# Substitutions in a minibinder against a YdhG-like protein

The target was a bacterial YdhG-like domain-containing protein. The site considered here spanned several of its strands and loops, together with part of a helix.

Target sequence: MAKNENKTTENEASVEDFLNTVKDESKRADSFEVKQMMERITGHPAKMWGSSIVGFDVYHYKYNSGREGDMLKVGFSPRSTALTLYIMPGFDRYEELMSKLGKYKTGKSCLYIKKLENVDKAVLEELITESYNYMTEKYG

Starting binder, 64 residues with three helices: QDNPAEEYEAALQRIKRAVERKTGRRLSEAEFRRLISRFFREEGPGQFPDDPEEVIEFAAERAQ

Predicted starting complex, target first:
Amino acid sequence: MAKNENKTTENEASVEDFLNTVKDESKRADSFEVKQMMERITGHPAKMWGSSIVGFDVYHYKYNSGREGDMLKVGFSPRSTALTLYIMPGFDRYEELMSKLGKYKTGKSCLYIKKLENVDKAVLEELITESYNYMTEKYG
Amino acid sequence: QDNPAEEYEAALQRIKRAVERKTGRRLSEAEFRRLISRFFREEGPGQFPDDPEEVIEFAAERAQ
């Protein structure tokens, strides 16, 4: 029976302490704003995942191979060149929201934003809300 | 420099090369991206791209 090795796991490190290490004042302020937004939307406290990811709530995944693990349902990471937001379902189902969001780049489940002022915050809140609700419905 | 978009693309290319090594065939970018999208639909994101073993095995089985 396969055992999973999780590279990114929830831990007890302080989210506030981590966010206060972000030297750029604008990015630090944006980070706290995203934290508050995700706390409000999910009803869950912020938790550290690995060394640099802030996550909200948990889902359990199990691949067809039998490997399994836990992961955040939504989250973010302040990085040197951008804020990364984790929108775990990806973006294919949110085309209309993405067309109204503003300035961003994406990976498969990652939304990269330079500054919050470059996006429509109401649209962003709706995207996070729909992503979180989808993850909760699909995985519990 | 810490550029998450560039890190993501580099991870995708490493995964693509690993699939090509495992199958012995070359994959177009389009074929590879379709396999990744299929992985997300069927298996979900899990730890992608930070633990690539699942997606490599998934793609290799379906690229034959």
């Amino acid at each position: 029976m396969a055992k999973n090795e999780n590279k990114t796991t929830e831990n007890e490190a302080s989210v506030e302490d981590f966010l206060n290490t972000v030297k750029d004042e604008s990015k630090r302020a944006d980070s706290f704003e995203v934290k508050q937004m995700m706390e409000r939307i999910t009803g869950h406290p912020a938790k550290m995942w690995g060394s640099s990811i802030v996550g909200f709530d948990v889902y359990h995944y199990k691949y067809n191979s039998g490997r399994e693990g836990d992961m955040l349902k939504v989250g973010f990471s302040p990085r040197s060149t951008a804020l990364t937001l984790y929108i775990m379902p990806g973006f294919d189902r949110y085309e209309e929201l993405m067309s109204k969001l503003g300035k961003y780049k994406t990976g498969k489940s990652c939304l990269y934003i330079k500054k919050l002022e470059n996006v429509d915050k109401a649209v962003l809140e709706e995207l996070i809300t729909e992503s979180y609700n989808y993850m909760t419905e699909k995985y519990g | 420099q810490d550029n998450p978009a560039e890190e993501y693309e580099a991870a995708l290319q490493r995964i693509k090369r690993a699939v090509e090594r495992k199958t012995g065939r070359r994959l177009s970018e389009a074929e590879f991206r379709r396999l990744i999208s299929r992985f997300f639909r069927e298996e979900g994101p899990g730890q992608f791209p930070d633990d690539p073993e699942e997606v490599i095995e998934f793609a290799a089985e379906r690229a034959q």

All structures and outcomes here were computed predictions, and none was tested at the bench. Each mutant was made from the best design so far, called the parent, and compared with it. Substitutions were always in the binder.

## Glu43 to Asn, Asp50 to Ser

The mutant combining Glu43 to Asn and Asp50 to Ser showed poorer predicted binding. It removed negative charges from helix 2 and the following loop. Neither it nor the starting design docked reliably, so no contacts could explain the difference.

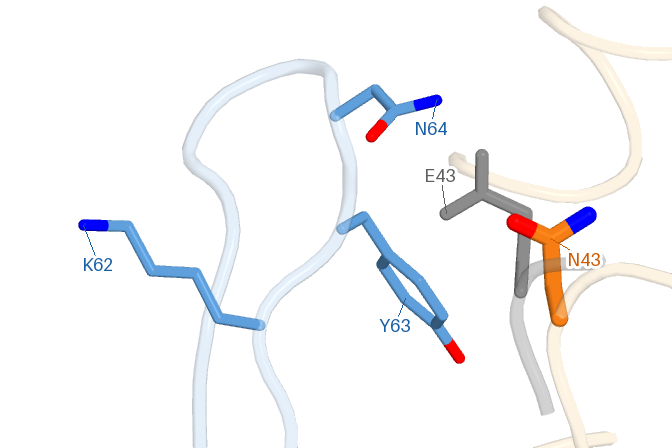
Glu43 to Asn near target Lys62, Tyr63 and Asn64, with the old side chain gray, the new one orange and target residues blue. Each close-up shows one of several predicted models, with close polar atoms joined by dashes; the text follows the consensus of the predictions, so the two can differ.

## Asp2 to Thr, Glu53 to Met

With Asp2 to Thr and Glu53 to Met, expected binding was weaker than the parent's. The N-terminal loop and helix 3 each lost a carboxylate, and the binder's placement remained uncertain.

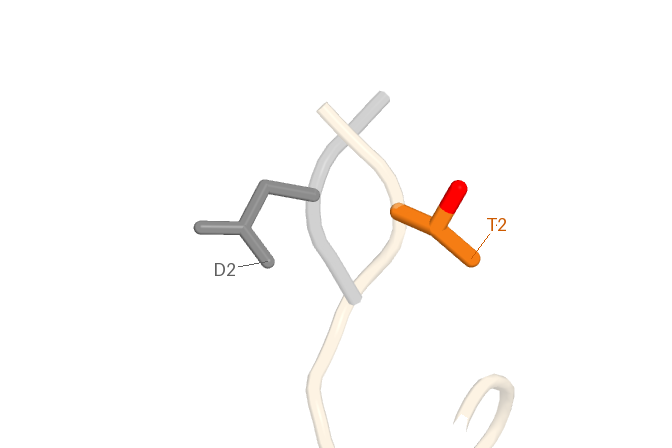
Asp2 to Thr, with the old binder overlaid on the new pose and no target residue close enough to draw.

## Ala5 to Phe, Tyr8 to Phe, Phe40 to Tyr

Together, these substitutions weakened the modelled interaction. Helix 1 became more hydrophobic and helix 2 gained a hydroxyl, but no trustworthy interface emerged.

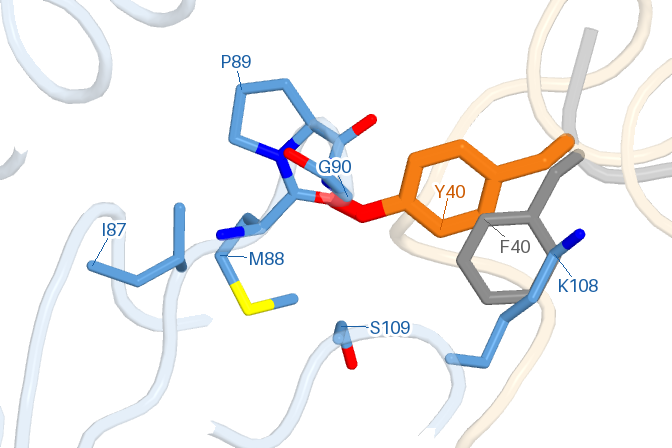
Phe40 to Tyr near target Met88, Pro89, Lys108 and Ser109.

## Asp2 to Phe, Ser37 to Asn, Arg41 to Glu

This triple mutant showed poorer computed binding. An aromatic ring near the N terminus, with a new amide and a charge reversal in helix 2, left the docking unresolved.

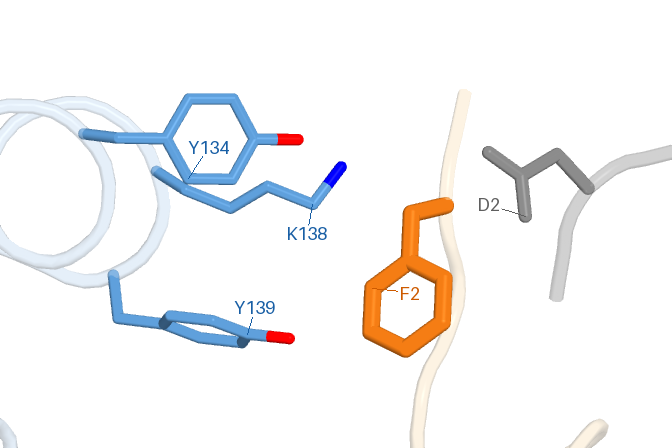
Asp2 to Phe near target Tyr134, Lys138 and Tyr139, with the old binder overlaid on the new pose.

## Tyr8 to Leu, Arg41 to Lys

For Tyr8 to Leu with Arg41 to Lys, predicted binding fell below the parent's. Position 8 became aliphatic and position 41 stayed positive, again without interpretable contacts.

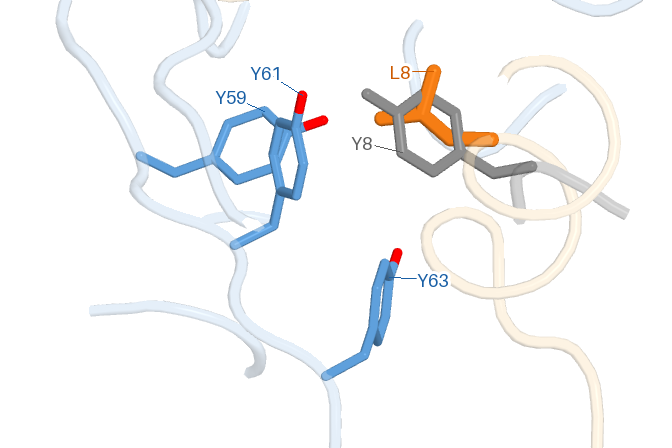
Tyr8 to Leu near target Tyr59, Tyr61 and Tyr63, with the old binder overlaid on the new pose.

## Ala5 to Asn, Gly44 to Trp

Changing Ala5 to Asn and Gly44 to Trp weakened the predicted interaction. Both enlarged small residues, in helix 1 and the loop after helix 2, without settling the binder's position. The starting design remained the parent.

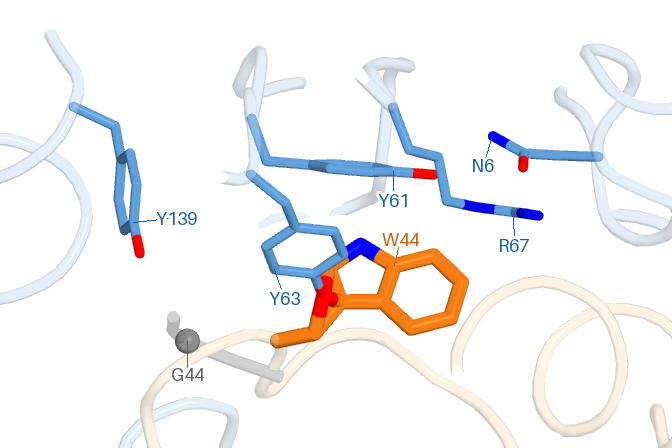
Gly44 to Trp near target Tyr61, Tyr63, Arg67 and Tyr139.

## Ala5 to Glu, Tyr8 to Glu

The mutant combining Ala5 to Glu and Tyr8 to Glu showed better predicted binding, and it docked in a well-defined way. Binder Glu5 formed a salt bridge with target Lys105 and lay against target Tyr112. Glu8, one turn along helix 1, rested on target Gly107 and hydrogen-bonded to the target's Tyr112 and Lys108 backbone.

Two carboxylates on one helical face probably suited this patch of positive charge and hydrogen-bond donors, although their contributions could not be separated. Both were carried forward.

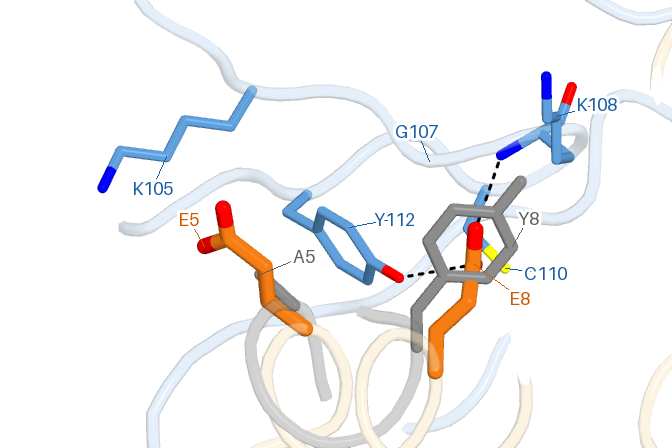
Tyr8 to Glu and Ala5 to Glu near target Lys105, Gly107, Lys108 and Tyr112.

## Asn3 to Thr, Glu7 to Gln, Gly46 to Val

For this mutant, expected binding was far weaker than the parent's, and the docking became unreliable. In the parent, Asn3 touched target Thr81, Glu7 paired with target Arg79, and Gly46 grazed the target's Tyr59, Tyr61 and Tyr63. Glutamine could not supply that salt bridge, and valine may have strained the loop.

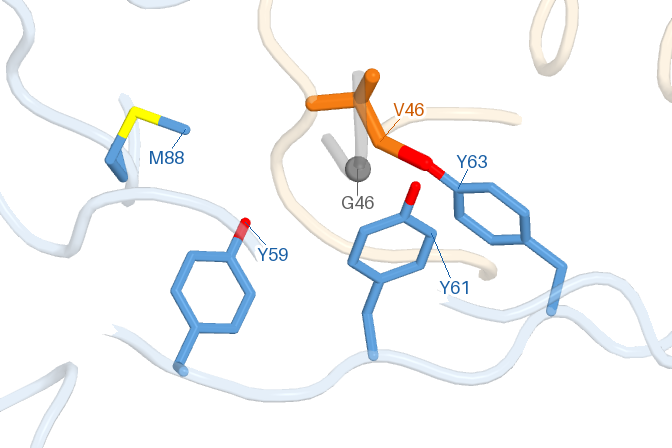
Gly46 to Val near target Tyr59, Tyr61, Tyr63 and Met88.

## Glu8 to Ser, Asp50 to Ser

Changing Glu8 to Ser and Asp50 to Ser greatly weakened the modelled interaction, leaving no dependable placement. Serine was probably too short to reproduce Glu8's bonds to target Lys108 and Tyr112. Binder Asp50 had also touched target Lys7 and hydrogen-bonded to target Thr8, so either loss could have mattered.

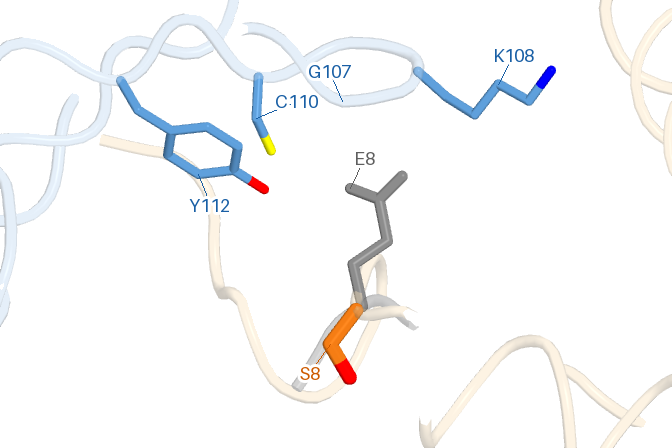
Glu8 to Ser, overlaid on the earlier pose, near target Gly107, Lys108 and Tyr112.

## Glu54 to Ala, Ala59 to Met

The mutant pairing Glu54 to Ala with Ala59 to Met, both in helix 3, showed better computed binding and became the parent. Ala54 still lay against target Tyr63 but gave up glutamate's hydrogen bond to target Ser65 and salt bridge to target Arg67. Binder Met59 made no consistent contact.

Elsewhere, the backbone of binder Pro45 gained a hydrogen bond to target Tyr63. Better seating around that ring may have outweighed the lost polar contacts.

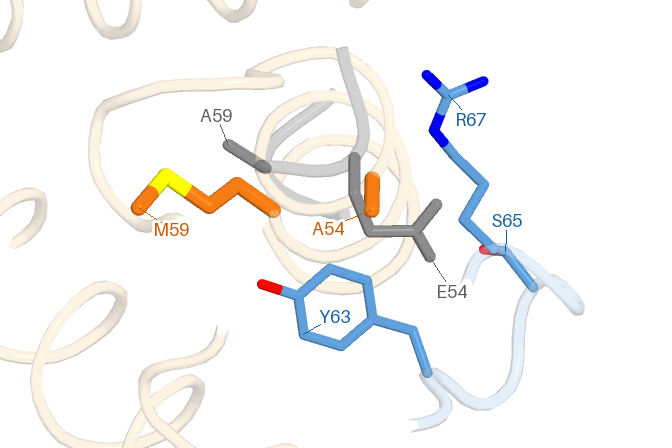
Glu54 to Ala and Ala59 to Met, with target Tyr63, Ser65 and Arg67.

## Asn3 to Asp, Gly46 to Ala, Pro52 to Ala

Together, these substitutions greatly strengthened the predicted interaction, and all were kept. Asp3 retained asparagine's contact with target Thr81 and added a hydrogen bond to it. Ala46 lost glycine's backbone bond to target Tyr59 and only brushed target Tyr63, while Ala52 lost proline's glancing contact with target Asn6.

Other binder contacts shifted too. Gln47 left target Lys7 and Thr8 and picked up target Met88, Asp50 gained contact with target Asn6 and a bond to the target's Lys7 backbone, and Asp2 lost a hydrogen bond to target Ser80. The benefit may have come from this resettling, but no single substitution could be credited.

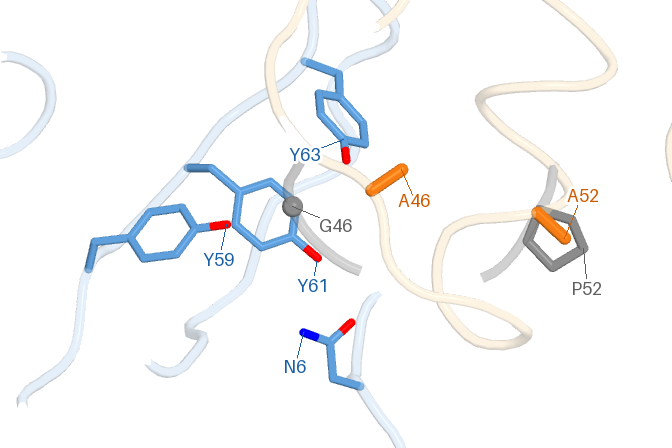
Gly46 to Ala and Pro52 to Ala, with target Asn6, Tyr59, Tyr61 and Tyr63.

## Pro4 to Ala, Glu43 to Asp, Pro45 to Ile

This mutant showed much poorer predicted binding and no clear docking. In the parent, Pro4 lay against target Arg79 and Tyr112, Glu43 hydrogen-bonded to target Asn64, and Pro45 nestled against target Met88 and Tyr139. Aspartate kept the charge with less reach, and replacing the prolines probably loosened the backbone.

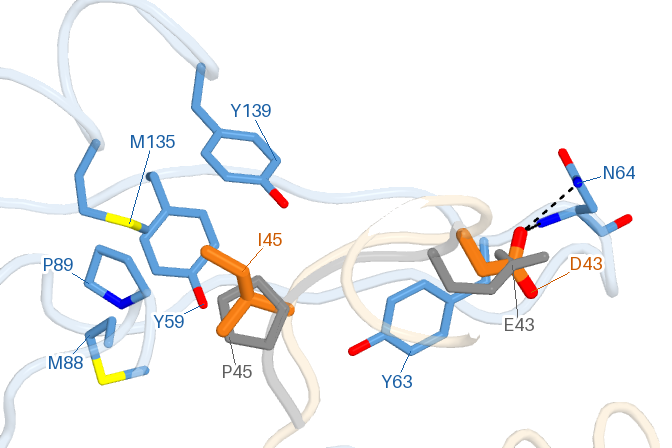
Pro45 to Ile and Glu43 to Asp near target Tyr63, Asn64, Met88 and Tyr139.

## Phe39 to Leu, Glu43 to Lys

With Phe39 to Leu and Glu43 to Lys, expected binding fell far below the parent's, and placement was uncertain. Both original helix 2 residues had pressed against target Tyr63. Leucine offered no aromatic ring, and lysine's amine could not accept hydrogen bonds from target Asn64.

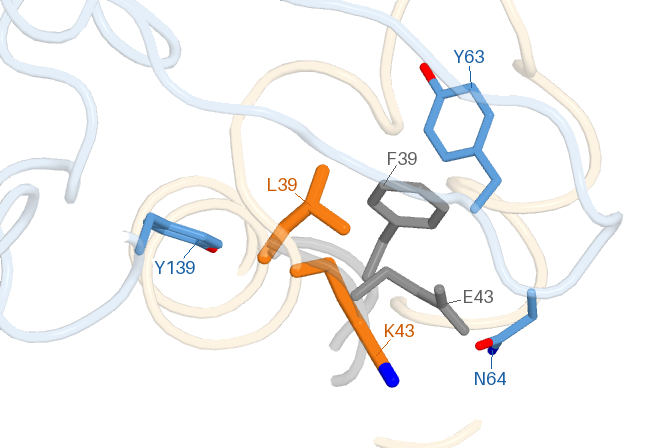
Glu43 to Lys and Phe39 to Leu near target Tyr63, Asn64 and Tyr139.

## Asp2 to Trp, Phe39 to Trp, Pro45 to Phe

These substitutions sharply weakened the computed interaction and unsettled the docking. Binder Asp2 had formed a salt bridge with target Arg79 and hydrogen bonds with the backbone of target Ser80 and Thr81. Tryptophan removed its charge, while the larger rings at 39 and 45 may have crowded target Tyr63.

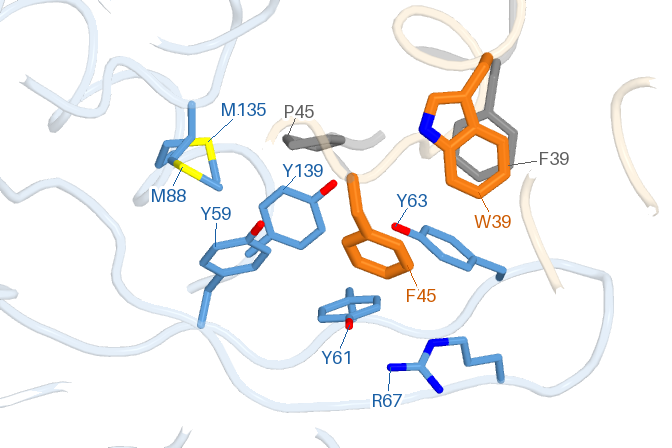
Pro45 to Phe and Phe39 to Trp, overlaid on the earlier pose, near target Tyr63, Met88 and Tyr139.

## Gln47 to Met, Asp50 to Leu

The mutant combining Gln47 to Met and Asp50 to Leu showed much poorer modelled binding, although it stayed docked. Met47 kept glutamine's contacts with target Met71 and Met88 and added target Leu72 and Tyr86. Leu50 merely touched target Thr8, losing aspartate's hydrogen bonds to target Lys7, Thr8 and Arg67, and binder Asp51 stopped packing against target Tyr61. Extra hydrophobic contact apparently could not replace this loop's polar network.

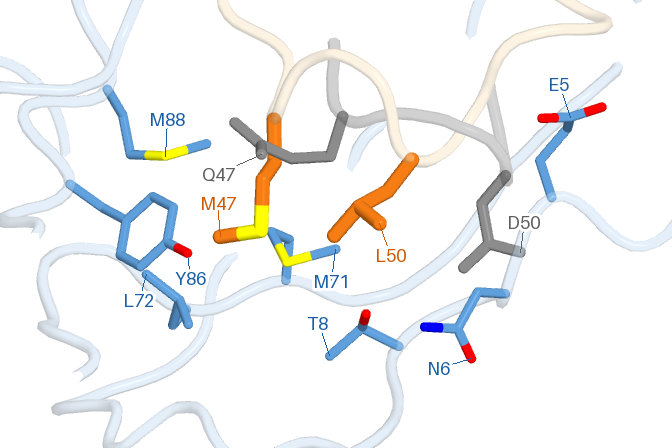
Asp50 to Leu and Gln47 to Met near target Thr8, Met71, Leu72, Tyr86 and Met88.

## Asp3 to Pro, Glu43 to Asn

For Asp3 to Pro with Glu43 to Asn, predicted binding was far weaker than the parent's, with no reliable interface. Proline's side chain could not hydrogen-bond to target Thr81, and the shorter, neutral asparagine may have failed to reach target Asn64.

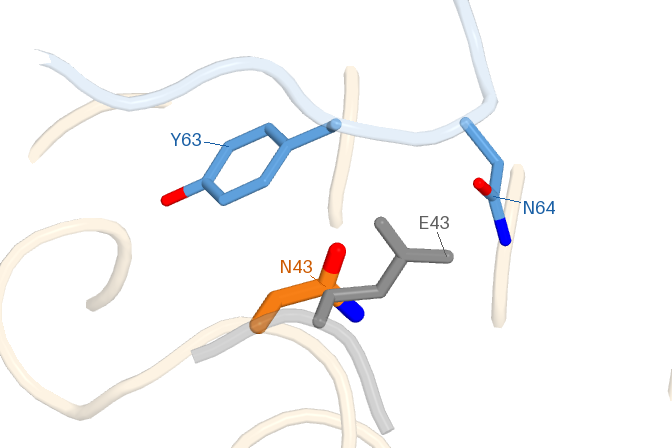
Glu43 to Asn, overlaid on the earlier pose, near target Tyr63 and Asn64.

## Asp2 to Ser, Asp51 to Glu, Ala54 to Ser

These substitutions greatly weakened the modelled interaction and left the docking doubtful. Binder Asp51 had hydrogen-bonded to target Tyr61 and Tyr63 and paired with target Arg67, an arrangement that an extra methylene might upset. The serines also removed the charge facing target Arg79 and put a hydroxyl where Ala54 had met target Tyr63.

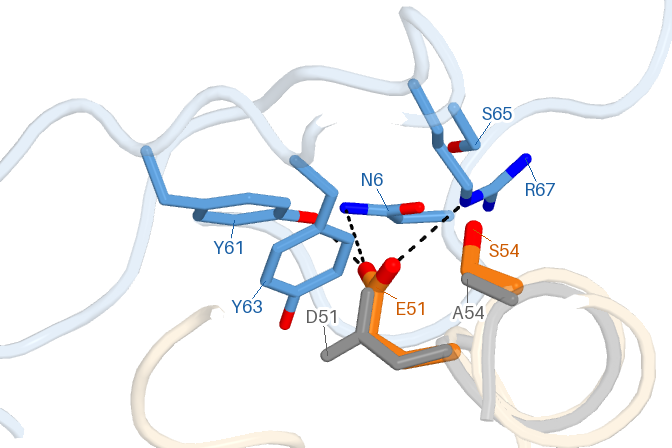
Asp51 to Glu and Ala54 to Ser near target Tyr61, Tyr63 and Arg67.

## Glu8 to Phe, Phe40 to Asp

The mutant pairing Glu8 to Phe with Phe40 to Asp showed much poorer predicted binding. Asp40 kept phenylalanine's contact with target Lys108 and added a salt bridge. Phe8 lay against target Gly107 and Lys108 but lost glutamate's hydrogen bonds. Binder Gln1 gained a backbone bond to target Ser80, while Asp2 lost part of its hold on target Arg79, Ser80 and Thr81. The new contacts seemingly did not cover these losses.

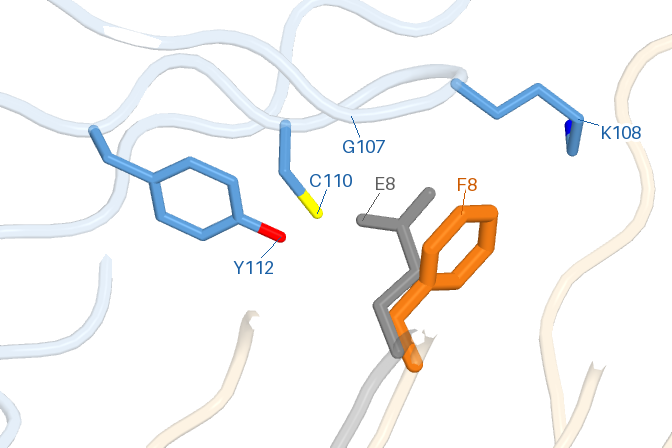
Glu8 to Phe near target Gly107, Lys108 and Tyr112.

## Gln1 to Leu, Glu7 to Tyr, Pro45 to Met

Together, these substitutions severely weakened the computed interaction, and no convincing placement remained. Binder Gln1 had only skimmed target Ser80, so the likelier costs were Glu7's salt bridge to target Arg79 and Pro45's compact fit against target Met88 and Tyr139.

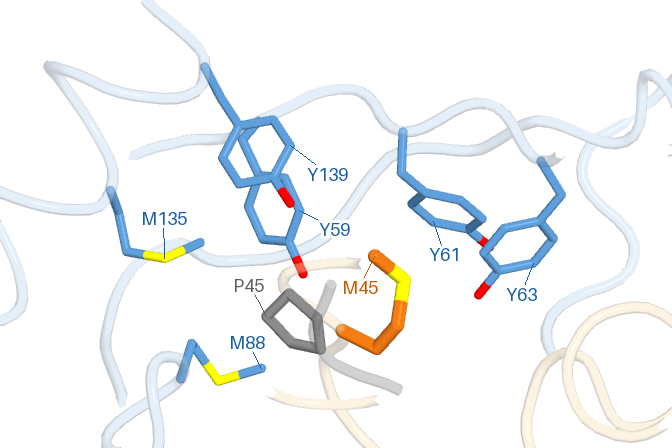
Pro45 to Met near target Tyr63, Met88, Met135 and Tyr139.

## The resulting design and the target's preferences

The best design carried Asn3 to Asp, Ala5 to Glu, Tyr8 to Glu, Gly46 to Ala, Pro52 to Ala, Glu54 to Ala and Ala59 to Met. It was predicted to bind far better than the start, through a confidently modelled interface.

Final binder: QDDPEEEEEAALQRIKRAVERKTGRRLSEAEFRRLISRFFREEGPAQFPDDAEAVIEFMAERAQ

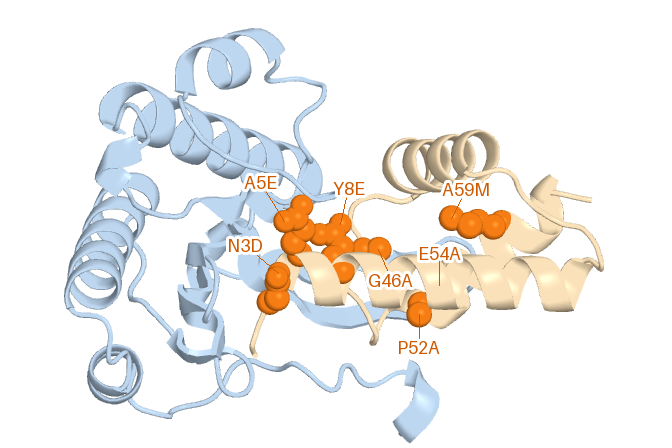
The final complex, with the target pale blue, the binder pale orange and side chains differing from the start as orange spheres.

Because substitutions always came in groups, preferences at single positions remained inferences. The predictions favored an acidic N-terminal region in the binder: Asp2 and Glu7 for target Arg79, Asp3 for target Thr81, Glu5 for target Lys105, and Glu8 for the target's Tyr112 and Lys108 backbone.

They also favored surrounding target Tyr63 with an aromatic Phe39, a small Ala54 and carboxylates of particular lengths at Glu43 and Asp51. Binder Pro4 and Pro45 supplied rigid packing, Gln47 lay against target Met71 and Met88, and Asp50 held the target's N-terminal loop. Binder Ile36, Ser37 and Phe40 met target Lys108.

The predictions disfavored combinations that traded these carboxylates for hydrophobic groups, altered their reach or replaced the interface prolines. An added salt bridge or broader hydrophobic contact was not enough when existing hydrogen bonds were lost along with it.